The target is a Centapoxvirus interferon-resistance protein, the PKR/eIF-alpha inhibitor: MDNLPKEGDILMGTVYSDNFILKVKIDDRDIIAGLIDKNTYPASIYIKFIKKMAGRHIYVRVVNVDNEKGYIDVTCKVNNNRFL

The starting design is a 93-residue minibinder: PTEAQKFLEEVAKSGKLLTEEDFQKALKLIEKDAKKGELSPRAVAIFFAIIEKQPDSDELADRLHDFLFDIFKGSQGYLEFMFDVFRELAKLH

The predicted pose of the binder on its target:
């Protein structure tokens, strides 16, 4: 049974890193989400960023659902107010 | 371009080591831009690029990350902004 979230849903998730790639575990569900917004840079400043974000809770918007693989793609861009 | 970006471009062109005075000035300009809702990811990308060339780059990078994290009222804004910064850094290569 795969009651996956739907495109457009706003969910809360916890950020973690997997092999230097940021991912999001959707809170209250056993679902791993990929961030489409991620951008890698081969320098220590990216690693420091990953370490600061690991374990933090964010809101994400579902942009794609893969029912065959049982995971989703999300964006962290849920509103346009970056400095509130 | 923002005031912070203009200053940081000038520092980058100078080729001189980054002084503590210049580091603090850049932070103040970034904070000013952030309060106006006009903080540029490109200005911050230039700042990181300058820092990468410094002998104390690791310490300076930590200080800038901490400053930026504190500017935002939560992890959401910092995450979104830093993705834009890394995109701009890739353009500077």
């Amino acid at each position: 049974m795969d009651n996956l979230p739907k495109e457009g849903d706003i969910l809360m998730g916890t950020v973690y890193s997997d092999n230097f790639i940021l991912k999001v575990k959707i809170d209250d569900r056993d679902i791993i989400a990929g961030l489409i917004d991620k951008n890698t840079y081969p320098a220590s400043i990216y690693i420091k960023f990953i370490k600061k974000m690991a374990g933090r809770h964010i809101y994400v918007r579902v942009v794609n659902v893969d029912n065959e693989k049982g995971y989703i793609d999300v964006t962290c861009k849920v509103n346009n107010n970056r400095f509130l | 371009p923002t005031e912070a970006q203009k200053f940081l471009e000038e520092v980058a062109k100078s080729g001189k080591l980054l002084t503590e005075e210049d580091f603090q000035k850049a932070l103040k300009l970034i904070e000013k831009d952030a309060k106006k809702g006009e903080l540029s990811p490109r200005a911050v990308a230039i700042f990181f690029a300058i820092i990468e060339k410094q002998p104390d780059s690791d310490e300076l990078a930590d200080r800038l990350h901490d400053f930026l994290f504190d500017i935002f009222k939560g992890s959401q804004g910092y995450l979104e902004f830093m993705f834009d910064v890394f995109r701009e850094l890739a353009k500077l290569h």

The site centers on a helical stretch of the target bearing I45, Y46, K48, F49, K52 and M53, flanked by strands and loops that include N39, Y41, R56, C76 and K77. The binder meets it mainly with helices 4 and 5. All structures and outcomes here are model predictions, not experimental results. Each variant is compared with the template, the best design so far.

The first variant makes two substitutions, L to M at position 79 and R to K at position 87, and its predicted hold on the target is stronger. M79 keeps the leucine's contacts with target F49, M53 and C76 and adds V15 and I58. R87 sat near the target's like-charged K77, whereas K87 has no persistent contact. Fuller packing or less repulsion could explain the gain, and we cannot separate them. Both substitutions enter the template.

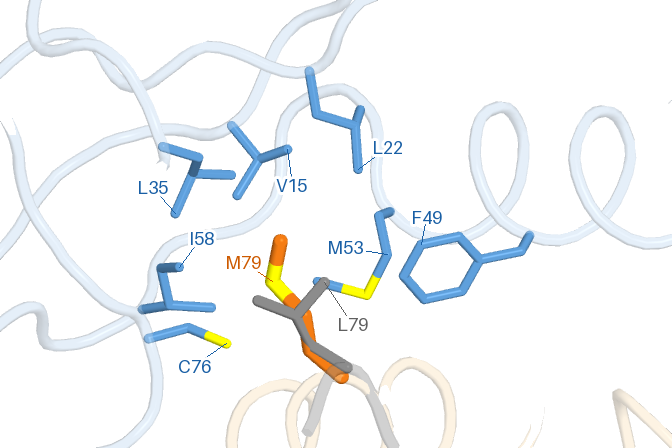
L to M at position 79, with the old side chain gray, the new one orange, and target residues including V15, F49, M53 and I58 blue. These views use one predicted model apiece and draw its polar contacts as dashes; the text counts only contacts that most of the models share.

If K to V at position 73 is engineered in, the target is expected to find the binder an essentially unchanged partner. In this loop, lysine grazes target L84 and valine rests against it. The extra nonpolar contact seems to count for little, and K73 stays.

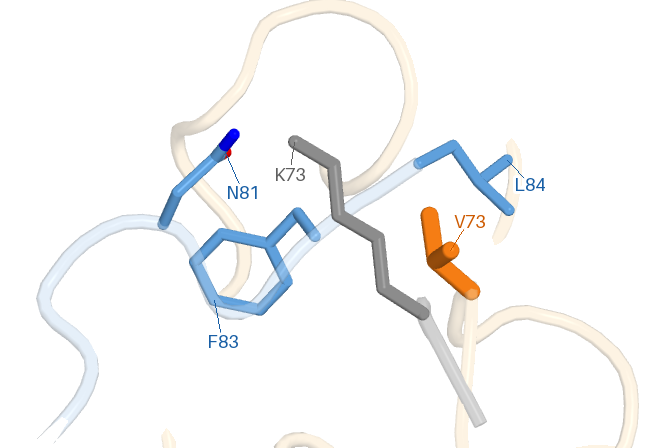
K to V at position 73, beside target N81, F83 and L84.

E to S at position 80 brings no real change in predicted affinity. The glutamate in helix 5 lies against target C76 and K77; serine instead hydrogen-bonds to K77, apparently an even trade. The template stands.

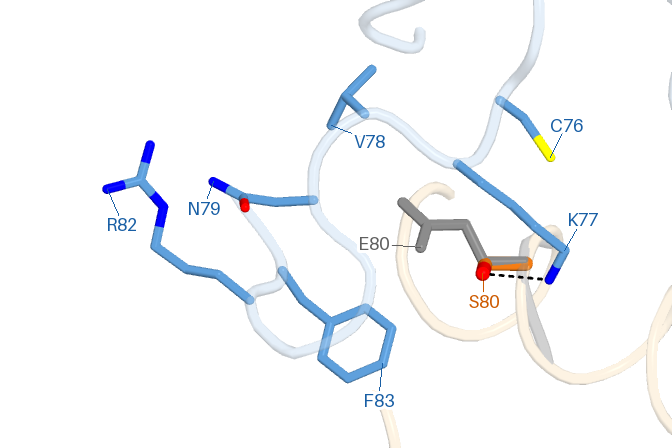
E to S at position 80, near target C76, K77 and N79.

E to G at position 80 leaves the modelled binder about as sticky as before. Glycine only brushes target C76 and K77, while binder M79 picks up target L22 and binder F86 picks up Y41. With serine and glycine both tolerated, this side chain looks dispensable, though E80 remains.

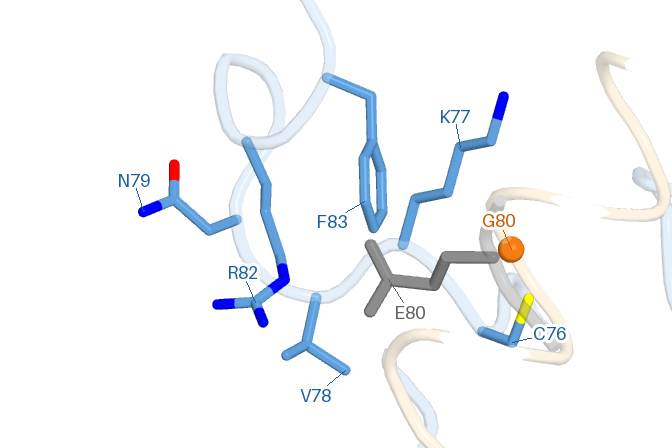
E to G at position 80, near target C76, K77 and V78.

With F to K at position 72, the computed hold is much the same. The ring in helix 4 only skims target R82 and F83, so there is probably little to lose. Lysine finds no lasting partner, binder S75 slips off target M53, and the substitution is not kept.

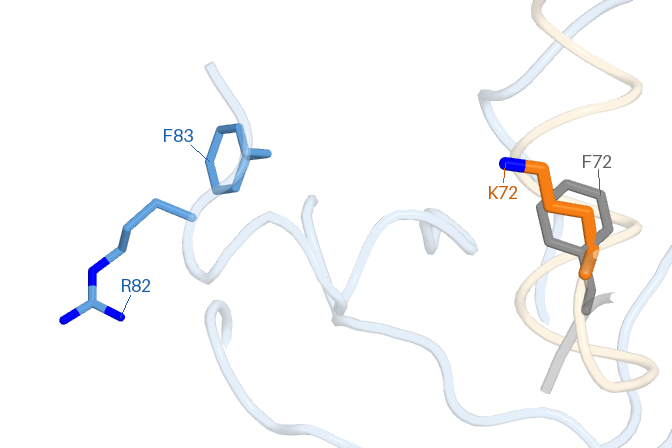
F to K at position 72, beside target R82 and F83.

Put in F to V at position 86, and the target is predicted to find a looser partner. The helix 5 phenylalanine spans target N39, I45, Y46 and F49, while valine reaches only N39. Binder E52 also loses its hydrogen bond and packing with target Y41. Valine seems too short to cover this largely hydrophobic patch, so F86 stays.

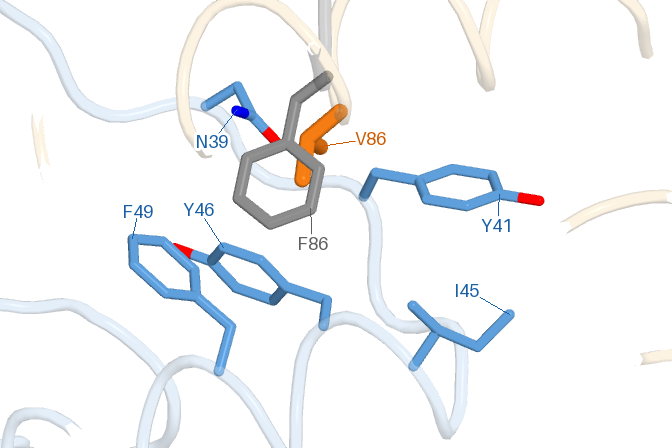
F to V at position 86, among target N39, I45, Y46 and F49.

F to R at position 83 gives a large loss in predicted affinity. Binder F83, in helix 5, nestles against target D37, K38, F49 and C76. With arginine the complex cannot be modelled reliably, so no new contacts can be read. Plausibly, a charged group is a poor replacement for a ring lying against F49 and C76. We keep phenylalanine.

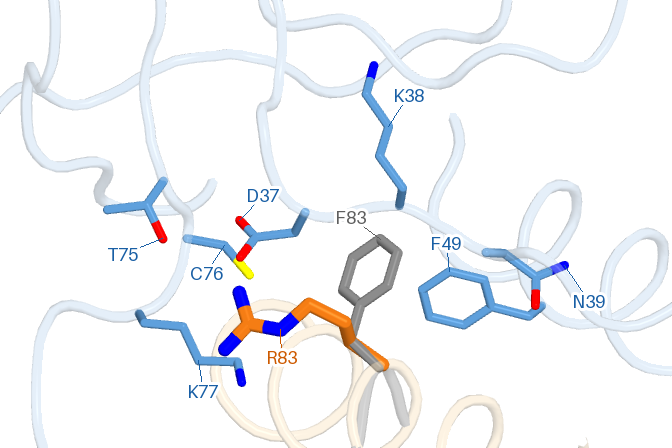
F to R at position 83, overlaid on the template's pose near target D37, K38, F49 and C76.

H to R at position 65 renders the binder far less sticky in the prediction. From helix 4, histidine hydrogen-bonds to the backbone of target I45 and lies against K48 and F49. The arginine variant's placement is uncertain, but a long cation near target K48 and K52 could suffer both crowding and repulsion. H65 stays.

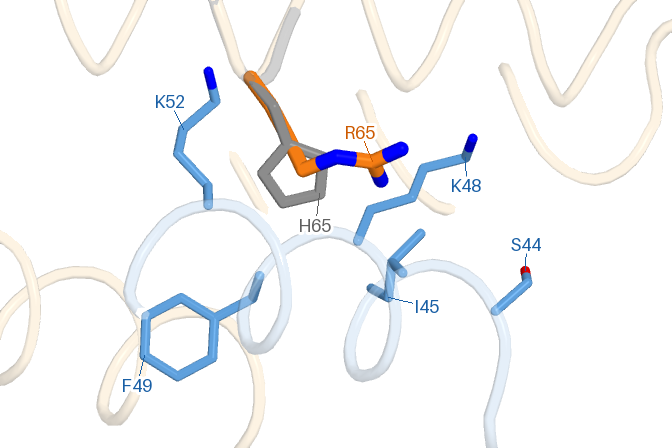
H to R at position 65, overlaid on the template's pose near target I45, K48, F49 and K52.

In the variant with D to Y at position 58, the predicted hold is weaker. Tyrosine trades a salt bridge from helix 4 to target K48 for contact with A43 and S44. Binder A61 loses K48 too, binder E52 shifts from target Y41 to P42, and binder F86 gains Y41. The new packing apparently cannot repay the lost charge pair, and D58 remains.

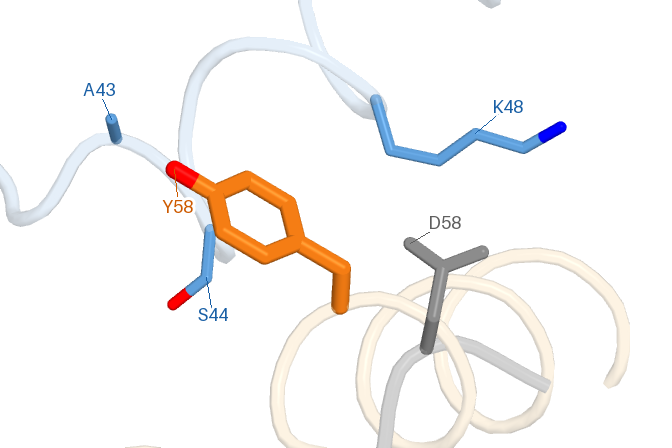
D to Y at position 58, beside target A43, S44 and K48.

Given S to G at position 75, the target should find a roughly unchanged partner, by the model's estimate. Serine, near the start of helix 5, contacts target M53 and R56. Glycine hardly reaches M53, while binder F83 gains target L35. Serine seems to contribute little, and the template is unaltered.

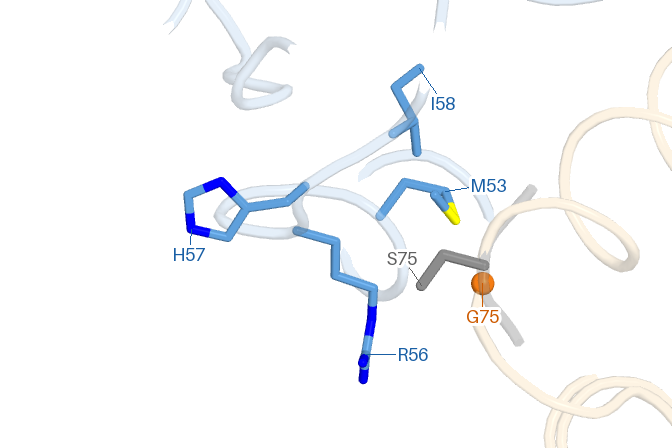
S to G at position 75, near target M53, R56 and I58.

S to P at position 75 yields a gain in predicted affinity. Proline retains target M53 and R56 and adds I58, although binder E52 lets go of target Y41. Proline often suits a helix's first turn, so it may steady the backbone while offering a nonpolar ring to the target. P75 joins the template.

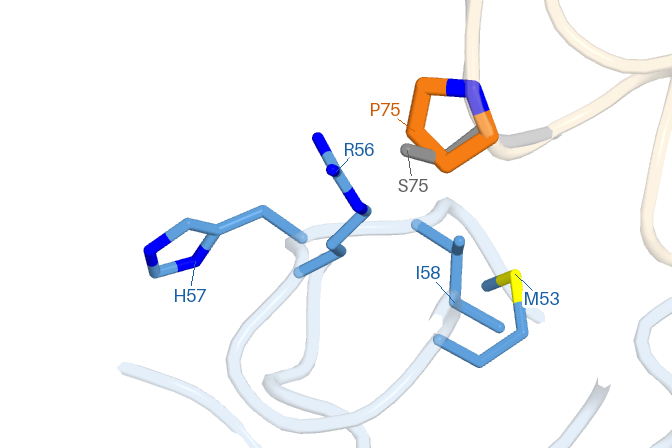
S to P at position 75, near target M53, R56 and I58.

Together, F to Y at position 48 and D to Y at position 66 make the modelled binder less sticky. In helix 3, either ring at 48 rests on target I45. In helix 4, D66 forms a salt bridge with target K52, which tyrosine merely grazes. The lost bridge is the likelier cause, but the added hydroxyl at 48 may also matter. Neither is kept.

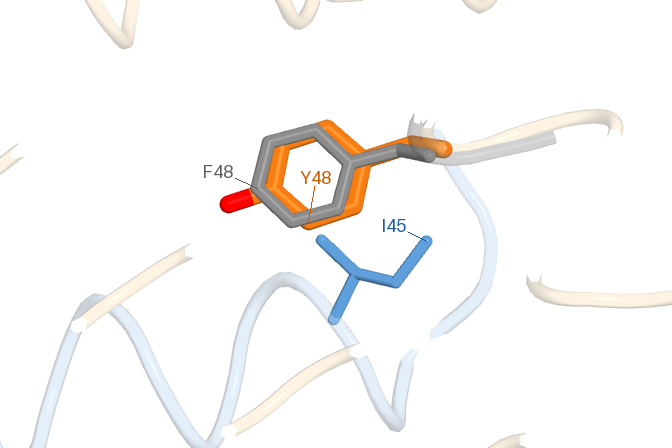
F to Y at position 48, beside target I45.

With D to Y at position 58, now on the P75 template, the computed hold is again weaker. Tyrosine contacts target S44, the bridge to K48 goes, and binder A61 again loses K48. The repeat supports the value of an acid here, and D58 stays.

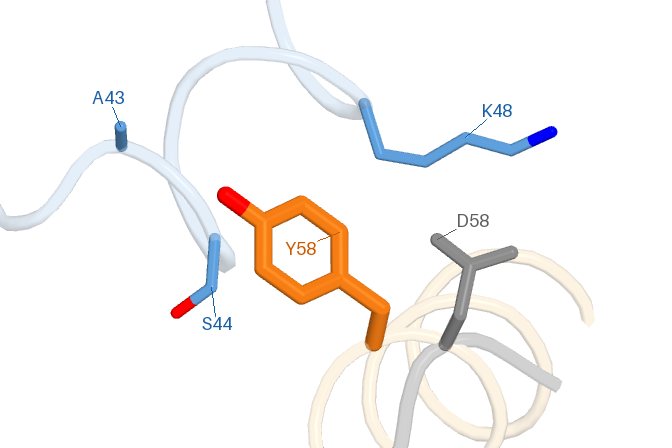
D to Y at position 58, with target A43, S44 and K48.

If H to L at position 65 is introduced, the target is expected to find a nearly unchanged partner. Leucine keeps target K48 but gives up F49, K52 and the hydrogen bond to I45. Binder M79 loses target F49, while binder E52 regains its bond to Y41. That histidine's bond can be spared suggests arginine's trouble was its charge or length. H65 remains.

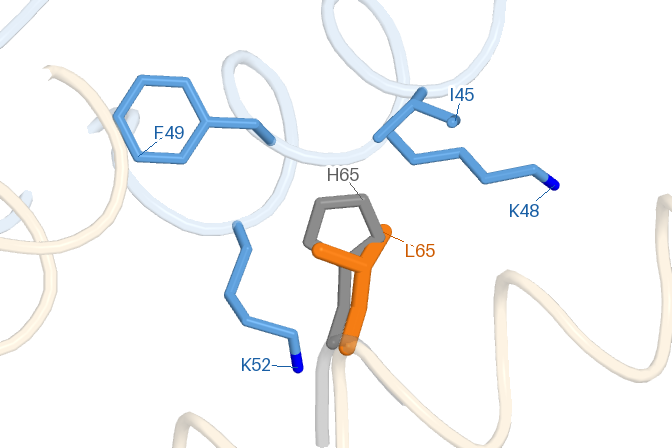
H to L at position 65, near target I45, K48, F49 and K52.

A to I at position 61 brings a gain in computed affinity. Alanine, in helix 4, touches only target K48; isoleucine covers S44 and I45 as well, probably filling spare room against the target helix. New hydrogen bonds also link binder E52 to target S44 and binder E80 to target N79. I61 enters the template.

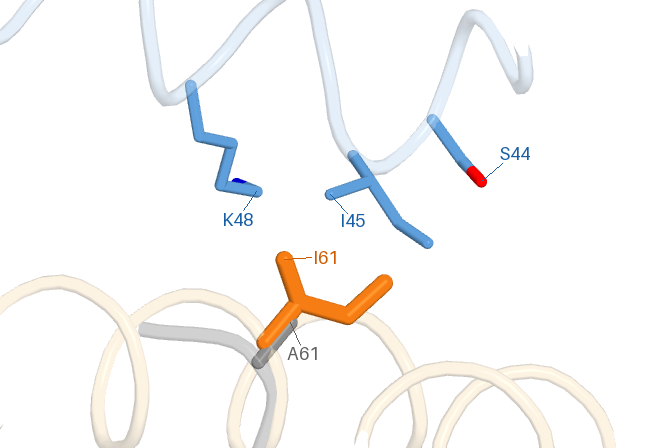
A to I at position 61, against target S44, I45 and K48.

F to I at position 81 with F to V at position 86 renders the binder far less sticky in the model. In helix 5, I81 loses the ring's contact with target F83. V86 keeps target N39 and Y41 but abandons I45, Y46 and F49, and both new hydrogen bonds disappear. V86 alone was costly on an earlier template, so it probably bears part of this loss; the share of I81 is unknown. Neither is kept.

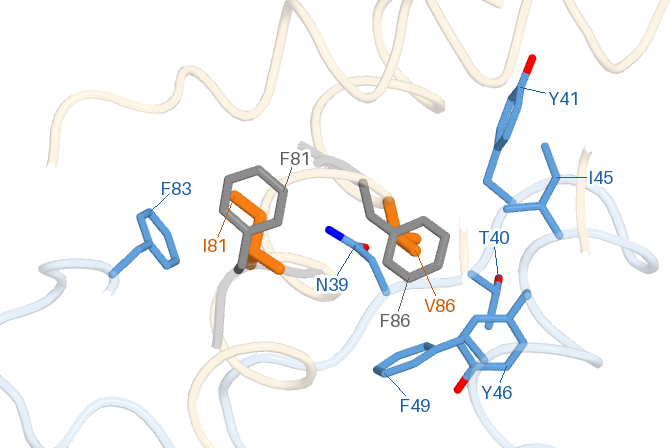
F to I at position 81 and F to V at position 86, with target N39, Y41, I45, Y46, F49 and F83.

In the variant with F to W at position 69 and F to L at position 86, the predicted hold is weaker. In helix 4, tryptophan lies on target K52 and R56 as phenylalanine did. L86 retains target N39, Y46 and F49 but misses Y41 and I45. Reduced coverage would fit the valine results, though W69 cannot be cleared. The template stands.

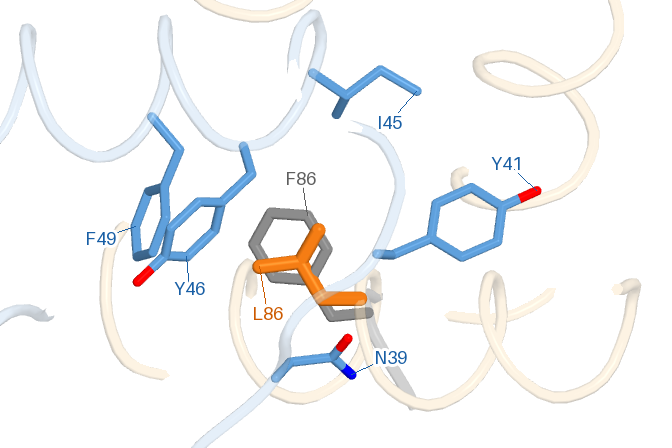
F to L at position 86, among target N39, Y41, I45, Y46 and F49.

Combine H to L at position 65 with P to G at position 75, and the target is predicted to find a far looser partner. L65 loses target F49 and the bond to I45, while G75 gives up R56 and I58 and only brushes M53. Binder Q76 and M79 also lose target I58 and F49, respectively. Both residues were tolerated singly, but glycine then replaced serine. Removing the favorable proline probably explains some of the drop, and the two losses may compound. Neither is kept.

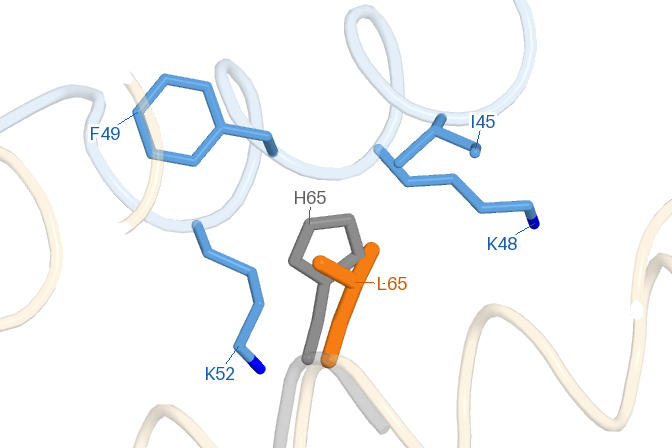
H to L at position 65, with target I45, K48, F49 and K52.

The best design carries I61, P75, M79 and K87, and is predicted, with a confidently modelled interface, to bind far better than the start: PTEAQKFLEEVAKSGKLLTEEDFQKALKLIEKDAKKGELSPRAVAIFFAIIEKQPDSDELIDRLHDFLFDIFKGPQGYMEFMFDVFKELAKLH

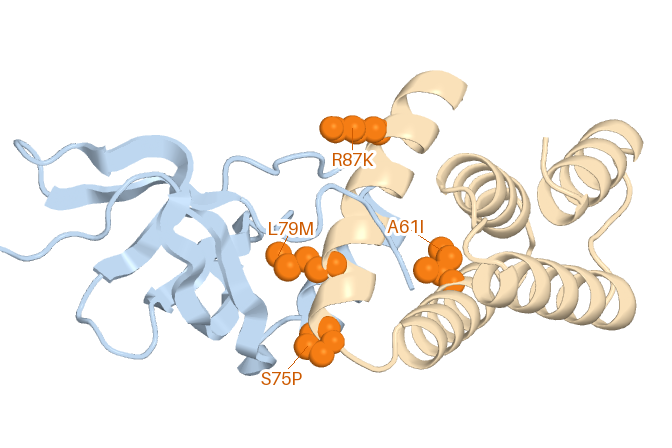
The final complex, with the target pale blue, the binder pale orange, and side chains that differ from the start as orange spheres.

The predictions favor broad nonpolar coverage around target I45, F49, M53 and I58. On the binder, that means phenylalanines at 83 and 86, isoleucine at 61 and proline at 75, with methionine at 79 supported only alongside K87. They also favor acids facing the target's lysines: most clearly D58 opposite K48, and probably D66 opposite K52. Position 65 accepts histidine or, as a single change, leucine, while 72, 73 and 80 tolerate the replacements tried. The models argue against arginine at 65 or 83, smaller aliphatic side chains at 86, returning 75 to a tiny residue, and trading a salt bridge for a tyrosine.